# Shaping a minibinder interface on ATP-dependent helicase/nuclease subunit A

The starting design was an 86-residue helical minibinder that could not be placed reliably on its target, ATP-dependent helicase/nuclease subunit A from Pseudomonadota (possibly a single domain of it). All structures and binding effects described here were computed, and none was measured.

Target sequence: MTGALPGPSSVAINGRIDRLVVTPDRVLVIDYKTNRPAPDALDRVDPAYVLQAAVYVAVLKRLYPDRPVEAALVWTDGPKLMPIPQAMLDAALANS

Starting binder sequence: ERFRYVEKAKKALAEEGDPEEVVEAFKRNFEKAYEEDPEEVPLFLLLFLQFAERYGDKGRELLEYLSKYFPDDEVFAIIERLFLRQ

Computed backbone of the complex, before any changes:
């Protein structure tokens, strides 16, 4: 895997959901974050970012009920890819 | 009072009152969340889907209202396409 992160000009940097990949096999929500330093583990991530992702995953599951819907954060500092486990997304919604 | 504005909007929807009153409660609480507690804002998308299932045509009005608050949001764009077009 030689890929770099997508170029900065195509992505909103303010914490909104920046990339949505919809294929017959799955839906993937990707959100680019520019925080410095990037967190080194999921439990160091701002809970608001996890909640936002959880809401969008829940919305997308209603819209695409027949395929998995997943989320990840991509920190431009690094870069670093950080998938968010479904259990963590579920917990964020349950605690809301 | 965590997420107090979305909770107020949820209560108005659950009480099944006059659709106009529910729409006004949604809008009022959404604007307060937008101004005072932005973490609640995405939760209103989930609430919107419940509202649209129940009230149909009033959902269209509310969706158009919300569109100005979610510029360049790809998920919202999908909701718009599915809800506003035949």
């Amino acid at each position: 895997m030689t890929g770099a992160l997508p170029g900065p000009s195509s992505v909103a940097i303010n914490g909104r959901i920046d990339r949505l990949v919809v294929t017959p096999d799955r839906v993937l929500v990707i959100d680019y974050k520019t925080n410095r330093p990037a967190p080194d583990a999921l439990d160091r991530v701002d809970p608001a970012y996890v909640l936002q992702a959880a809401v969008y995953v829940a919305v997308l599951k209603r819209l695409y009920p027949d395929r998995p819907v997943e989320a990840a954060l991509v920190w431009t500092d690094g870069p670093k890819l950080m998938p968010i486990p479904q259990a963590m997304l579920d917990a964020a919604l349950a605690n809301s | 009072e965590r997420f107090r504005y979305v909770e107020k909007a949820k209560k108005a929807l659950a009480e099944e009152g006059d659709p106009e009153e529910v729409v006004e409660a949604f809008k009022r609480n959404f604007e307060k969340a937008y101004e005072e507690d932005p973490e609640e804002v995405p939760l209103f998308l989930l609430l919107f889907l419940q509202f649209a299932e129940r009230y149909g045509d009033k959902g269209r009005e509310l969706l158009e209202y919300l569109s100005k608050y979610f510029p360049d949001d790809e998920v919202f764009a999908i909701i718009e396409r599915l809800f506003l077009r035949q």

At each step, a script edited the baseline, meaning the best design so far, and the variant was compared with it. All edits were in the binder.

## Binder helices 3 and 5 and nearby loops

Step 1 combined P42L and L45Y in helix 3 with V75M and I79Y in helix 5. Without a dependable starting pose, the original residues had no assignable partners. The model indicated impaired binding, and the variant, with its larger side chains, also lacked a reliable placement.

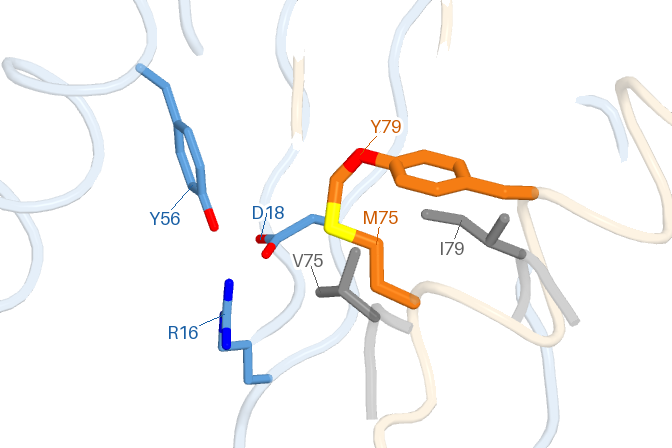
V75M and I79Y near target Arg16, Asp18 and Tyr56, with old side chains in gray, new ones in orange and target residues in blue. In every panel, a dashed line is a polar contact in that particular model; only those that persist from model to model count as bonds in the text.

Step 2 made L45Y and L49V in helix 3, and F70I and D73E in the loop before helix 5, again at sites without defined contacts. Predicted affinity fell below the baseline, and no clear interface emerged to explain why.

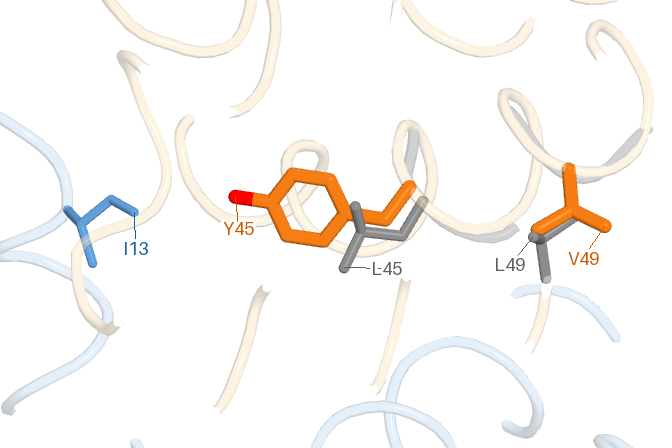
L49V and L45Y, shown with target Ile13.

Step 3 introduced L46K, L49V, F70Q and E74K, exchanging two hydrophobic residues for polar ones and reversing a charge. As a result, computed affinity decreased. The pose stayed uncertain, so no single edit could be blamed.

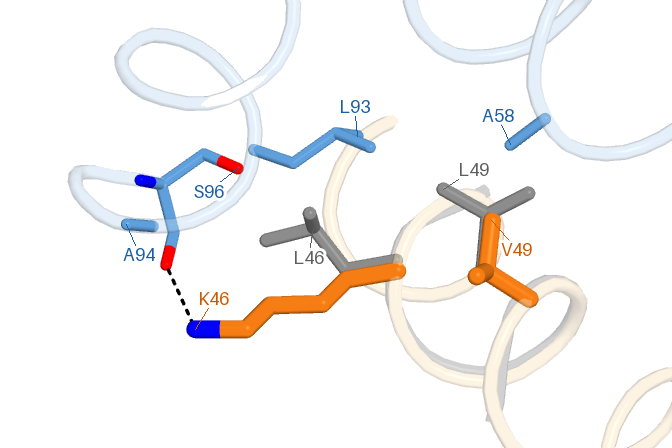
L46K and L49V beside target Ala58, Leu93, Ala94 and Ser96.

Step 4 tested P42M alone, replacing a rigid proline in helix 3 with a flexible side chain. The change was predicted to hurt binding. Removing the proline was evidently not enough to settle the binder onto the target.

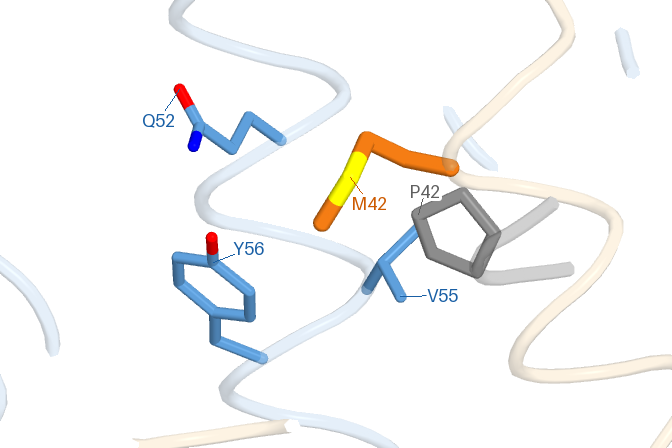
P42M near target Gln52, Val55 and Tyr56.

In step 5, I79W put a large aromatic ring on helix 5. The calculation pointed to impaired binding, with the docking still too uncertain to reveal a cause.

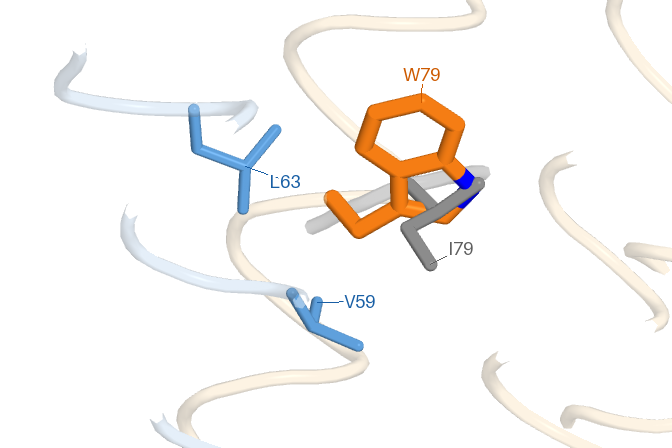
I79W beside target Val59 and Leu63.

Step 6, F70Y, added a hydroxyl to a loop phenylalanine. Expected affinity was diminished, and the new group could not be assigned a partner.

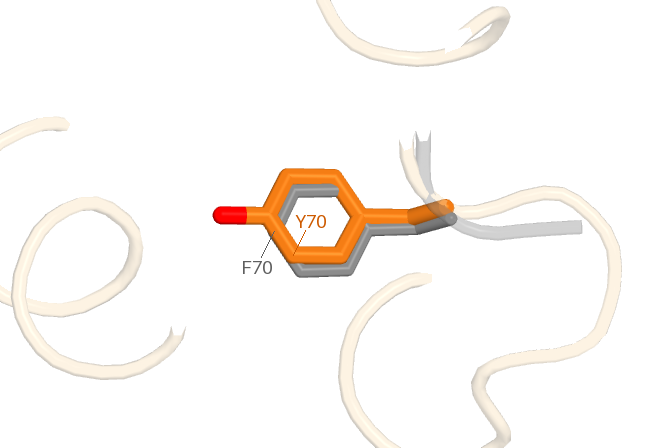
F70Y, with no target residue close enough to be drawn.

Step 7, L46F, exchanged an aliphatic side chain in helix 3 for an aromatic one. Modelled affinity decreased, and the binder again found no definite position.

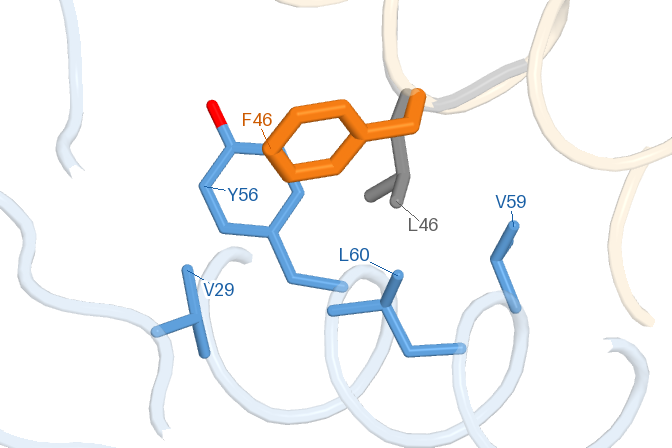
L46F with target Val29, Tyr56, Val59 and Leu60.

Step 8 brought together F3G near the binder's N-terminus, L49I and Q50F in helix 3, and I79L in helix 5. The set was predicted to hurt binding, for reasons the unresolved pose could not show.

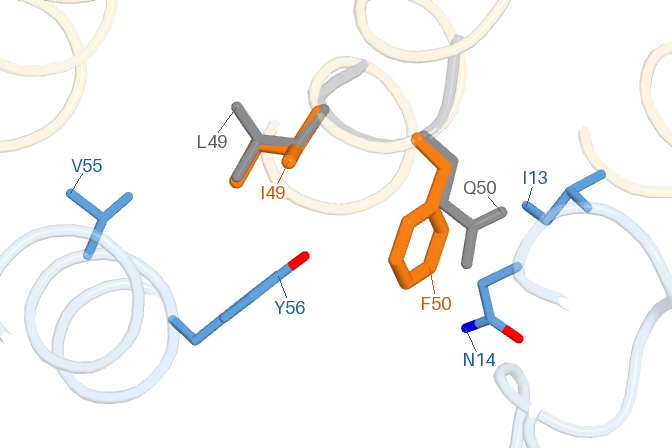
L49I and Q50F near target Ile13, Asn14, Val55 and Tyr56.

Step 9 made L46K, Q50N, D73R and V75L, shifting the binder toward positive charge. The model returned impaired binding and no trustworthy contacts. The starting design remained the baseline.

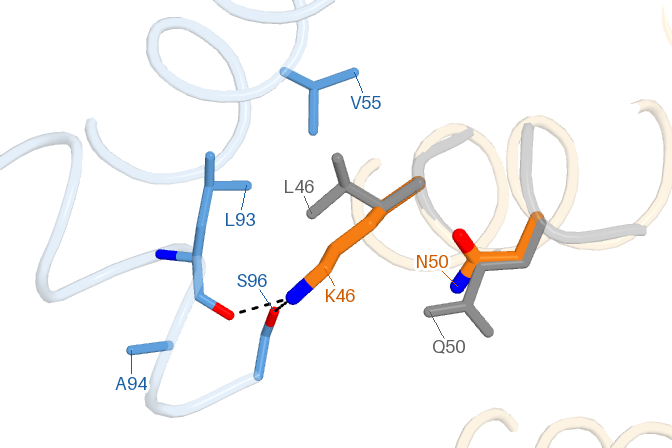
L46K and Q50N near target Val55, Leu93, Ala94 and Ser96.

## Binder helices 1 and 3 and the target's C-terminus

Step 10 paired E7K in helix 1 with P42Y in helix 3, where neither original residue had a defined partner. Predicted affinity improved greatly, and the pair was carried forward.

The binder now had a credible pose. Its Lys7 lay against the target's terminal Ser96, while Tyr42 contacted target Ile13, Gly15 and Val55 and hydrogen-bonded to the Gly15 backbone. Tyrosine offers both a broad ring and a hydroxyl, which the leucine and methionine tried earlier lack. Lysine may also have suited the negatively charged chain end better than glutamate. The two contributions could not be separated.

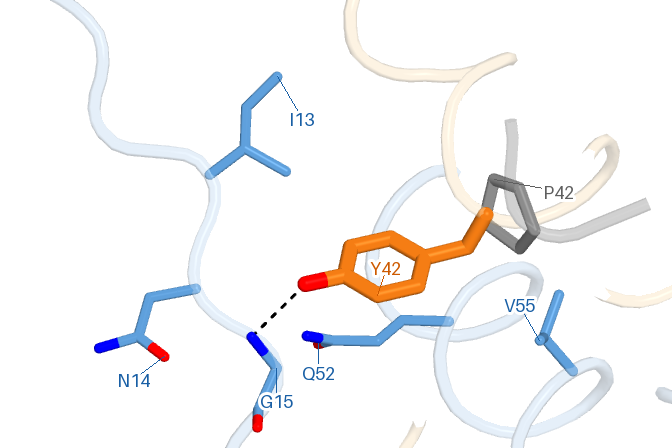
P42Y among target Ile13, Asn14, Gly15, Gln52 and Val55.

Step 11 made L46M and I79Y. Binder Leu46 had rested on target Val55 and Ala58, and Ile79 on Val59, all along one target helix. Computed affinity decreased sharply, and the pose became unreliable. This patch of small nonpolar residues may favor compact, branched partners, although either edit could have caused the loss.

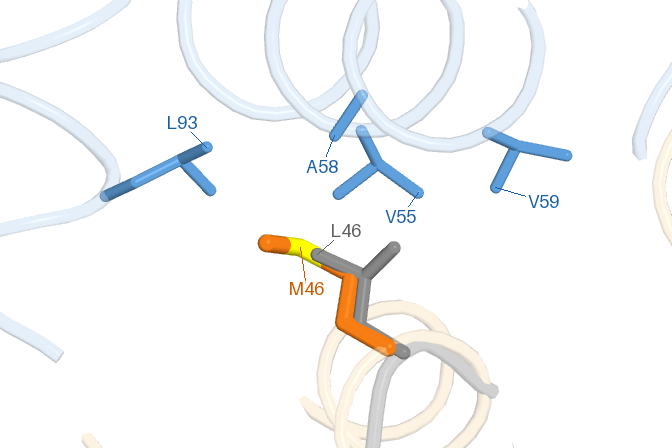
L46M overlaid on the baseline pose, with target Val55, Ala58, Val59 and Leu93.

Step 12 combined K10D, L43H, Y69L and E74V. Binder Lys10 had hydrogen-bonded to the backbone of target Ser96, and Leu43 had contacted Leu51 and Ser96. Binder Glu74 had formed hydrogen bonds with the target backbone at Gly15 and Ile17, while Tyr69 had no lasting partner.

The changes were predicted to hurt binding severely, and no dependable pose survived. An aspartate near the target's C-terminus and a polar histidine against its Leu51 were both plausible causes.

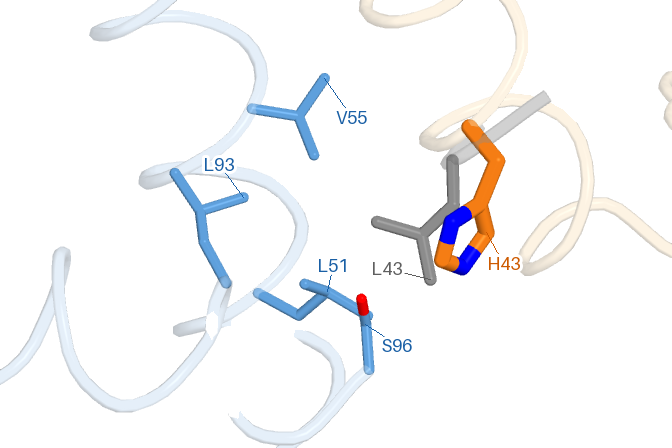
L43H beside target Leu51, Val55, Leu93 and Ser96.

Step 13 introduced R2L, F3T, K7N and E39L. Binder Arg2 had grazed target Pro47, and Phe3 had lain against Leu51, Asn95 and Ser96. Binder Lys7 had touched Ser96, and Glu39 had touched Leu51.

The model indicated impaired binding, in a different pose. Binder Leu2 and Thr3 made no persistent contacts, Asn7 only brushed target Ala12, and Leu39 brushed Arg62 and Leu63. Losing the aromatic ring and the lysine may have released the binder from the target's tail.

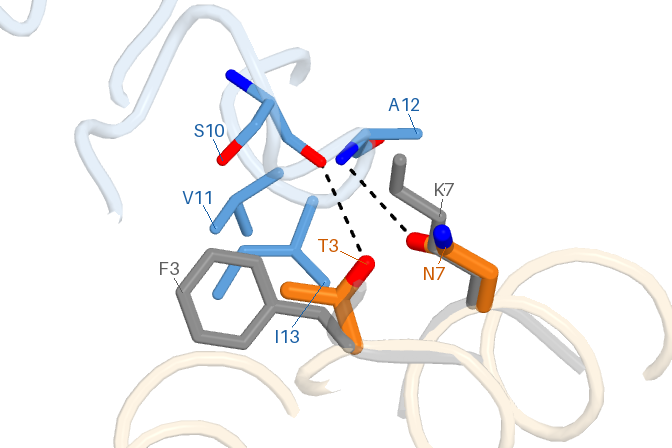
F3T and K7N near target Ser10, Val11, Ala12 and Ile13.

Step 14 tested K10R, at the lysine bonded to the backbone of target Ser96. Predicted affinity was diminished. Arginine kept that bond, but the pose shifted. Binder Glu39 reached target Ala48 and Val75 reached Val59, while Lys7 left Ser96 and Tyr42 lost both Ile13 and its hydrogen bond to Gly15. Accommodating the bulkier group probably cost more elsewhere than it gained.

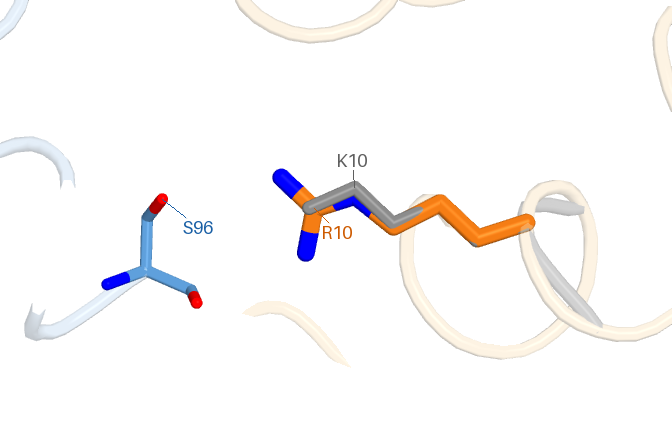
K10R beside target Ser96.

Step 15, E39S, shortened a helix 3 glutamate that had lain against target Leu51. Computed affinity increased, and the edit joined the baseline. Ser39 only grazed Leu51, so added contact at this position did not explain the gain. More likely, it helped to remove a charge from beside a hydrophobic surface.

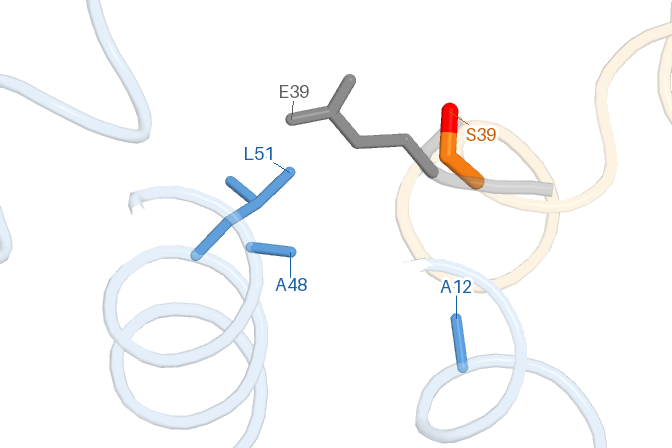
E39S near target Ala12, Ala48 and Leu51.

## Binder helix 5 and the surrounding contacts

Step 16 made D72N and I78E. Binder Asp72, in a loop, had no stable contact, whereas Ile78 touched target Val59 and Leu63. The pair was predicted to be roughly neutral for binding and was not kept.

Asn72 still had no partner, but Glu78 lay along target Leu20, Leu63 and Tyr64 and hydrogen-bonded to Tyr64. As the pose shifted, binder Tyr42 gained contacts with target Gln52, Val55 and Tyr56, while Phe3, Lys7 and Lys10 lost contacts with the target's tail. These gains and losses may have cancelled.

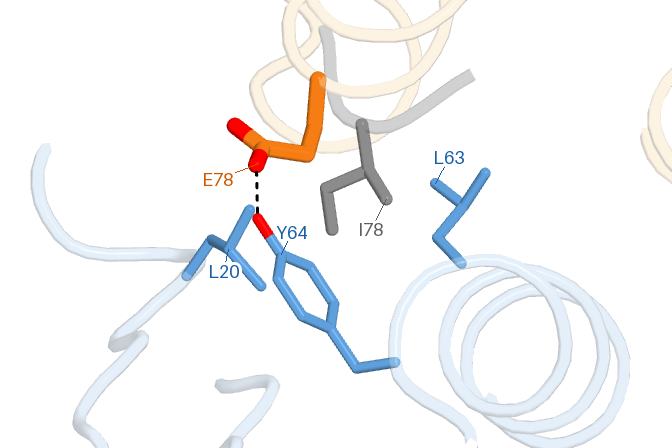
I78E with target Leu20, Leu63 and Tyr64.

Step 17, V75Q, changed a valine that had nestled against target Gly15 and Tyr56. The model indicated severely impaired binding, and the pose was no longer reliable. A longer, polar side chain probably fitted poorly in this close nonpolar contact.

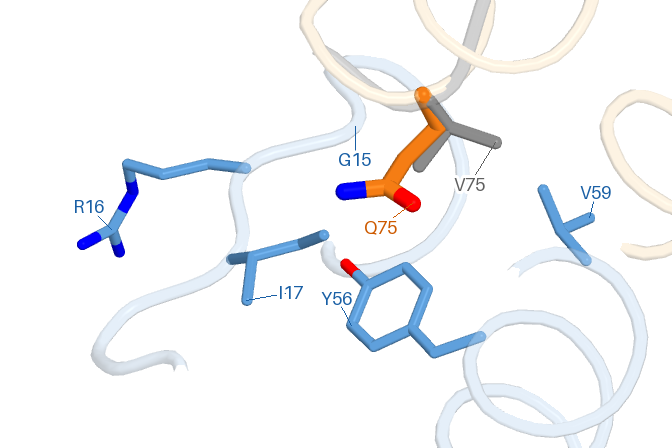
V75Q overlaid on the baseline pose, with target Gly15, Arg16, Ile17, Tyr56 and Val59.

Step 18 combined F3L and I79M, changing the binder's partner for target Leu51, Asn95 and Ser96 and one of its partners for Val59. Predicted affinity fell far below the baseline, and the binder lost its defined placement. Both replacements were hydrophobic, suggesting that shape mattered at one site or both.

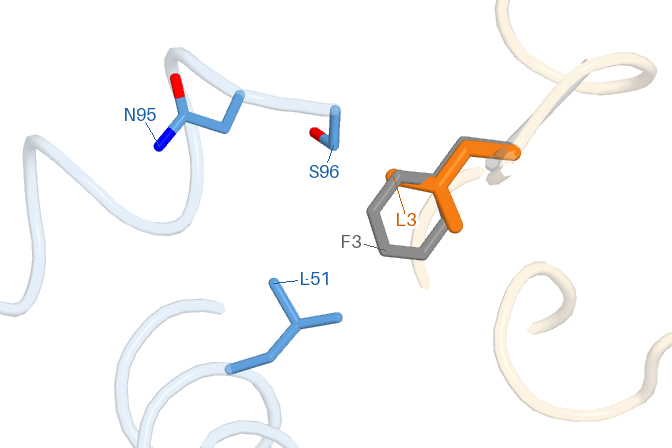
F3L overlaid on the baseline pose, with target Leu51, Asn95 and Ser96.

Step 19 made A33T, Q50S, E74I and I78E. Binder Ala33, in helix 2, had no steady partner, and Gln50 had only skimmed target Arg62. Binder Glu74 had bonded to the target backbone at Gly15 and Ile17, and Ile78 had touched Val59 and Leu63. Computed affinity increased greatly, and all four edits were kept.

Thr33 stayed without a partner, but Ser50 hydrogen-bonded to target Arg62. Binder Ile74 settled against target Ile17 and Leu20, and Glu78 again contacted Leu20 and Leu63 and bonded to Tyr64. The pose shifted, with binder Tyr42 trading its bond to target Gly15 for one to Gln52. Binder Lys7 bonded to the Asn95 backbone, Ser39 met Ala48, and Leu43 left Leu51.

Helix 5 now appeared to match nonpolar residues with isoleucine and a hydroxyl with glutamate. However, I78E had been in a neutral pair and the similar E74V in a strongly unfavorable set, so the gain could be credited only to the combination.

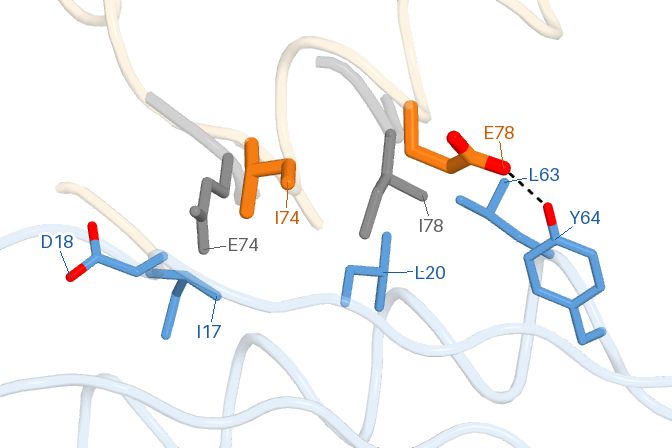
I78E and E74I with target Ile17, Asp18, Leu20, Leu63 and Tyr64.

## What the predictions favored

The design from step 19 was the best overall, with a confidently modelled interface and far stronger predicted binding than the start. It carried E7K, A33T, E39S, P42Y, Q50S, E74I and I78E.

Final binder sequence: ERFRYVKKAKKALAEEGDPEEVVEAFKRNFEKTYEEDPSEVYLFLLLFLSFAERYGDKGRELLEYLSKYFPDDIVFAEIERLFLRQ

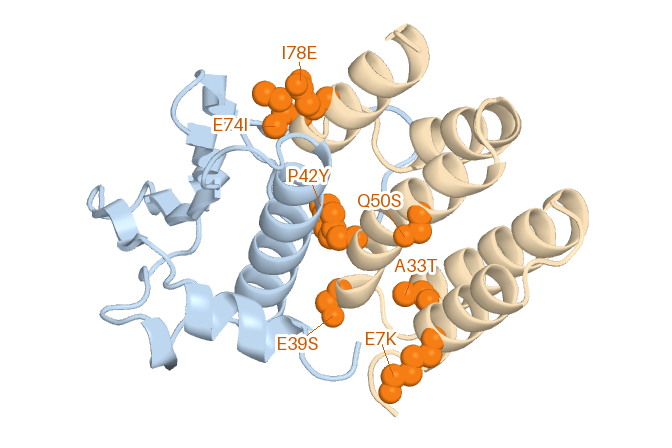
The final complex, with the target in pale blue, the binder in pale orange and side chains differing from the start as orange spheres.

The predictions favored a hydrophobic center along the target helix bearing Val55, Ala58, Val59 and Leu63. Branched aliphatic binder residues covered it: Leu43, Leu46, Leu49, Val75, Ile79 and Leu82. Binder Ile74 extended this surface to target Ile17 and Leu20, and Tyr42 supplied a ring against Gln52, Val55 and Tyr56 together with a hydrogen bond to Gln52.

Around that center, the favored design offered polar partners. Target Arg62 took a hydrogen bond from binder Ser50 and a salt bridge from Glu53. Target Tyr56 bonded to binder Asp73, and Tyr64 to Glu78 and Arg81. The target's tail was held by binder Phe3 and by Lys7 and Lys10, which bonded to the backbone of Asn95 and Ser96. Small, uncharged Ser39 suited the edge near target Ala48.

Single edits argued against glutamine at binder position 75, arginine at 10 and glutamate at 39. Less directly, because the evidence came from grouped edits or uncertain poses, the predictions discouraged replacing Phe3, Leu43, Leu46 or Ile79, even with other hydrophobic residues at positions 3, 46 and 79.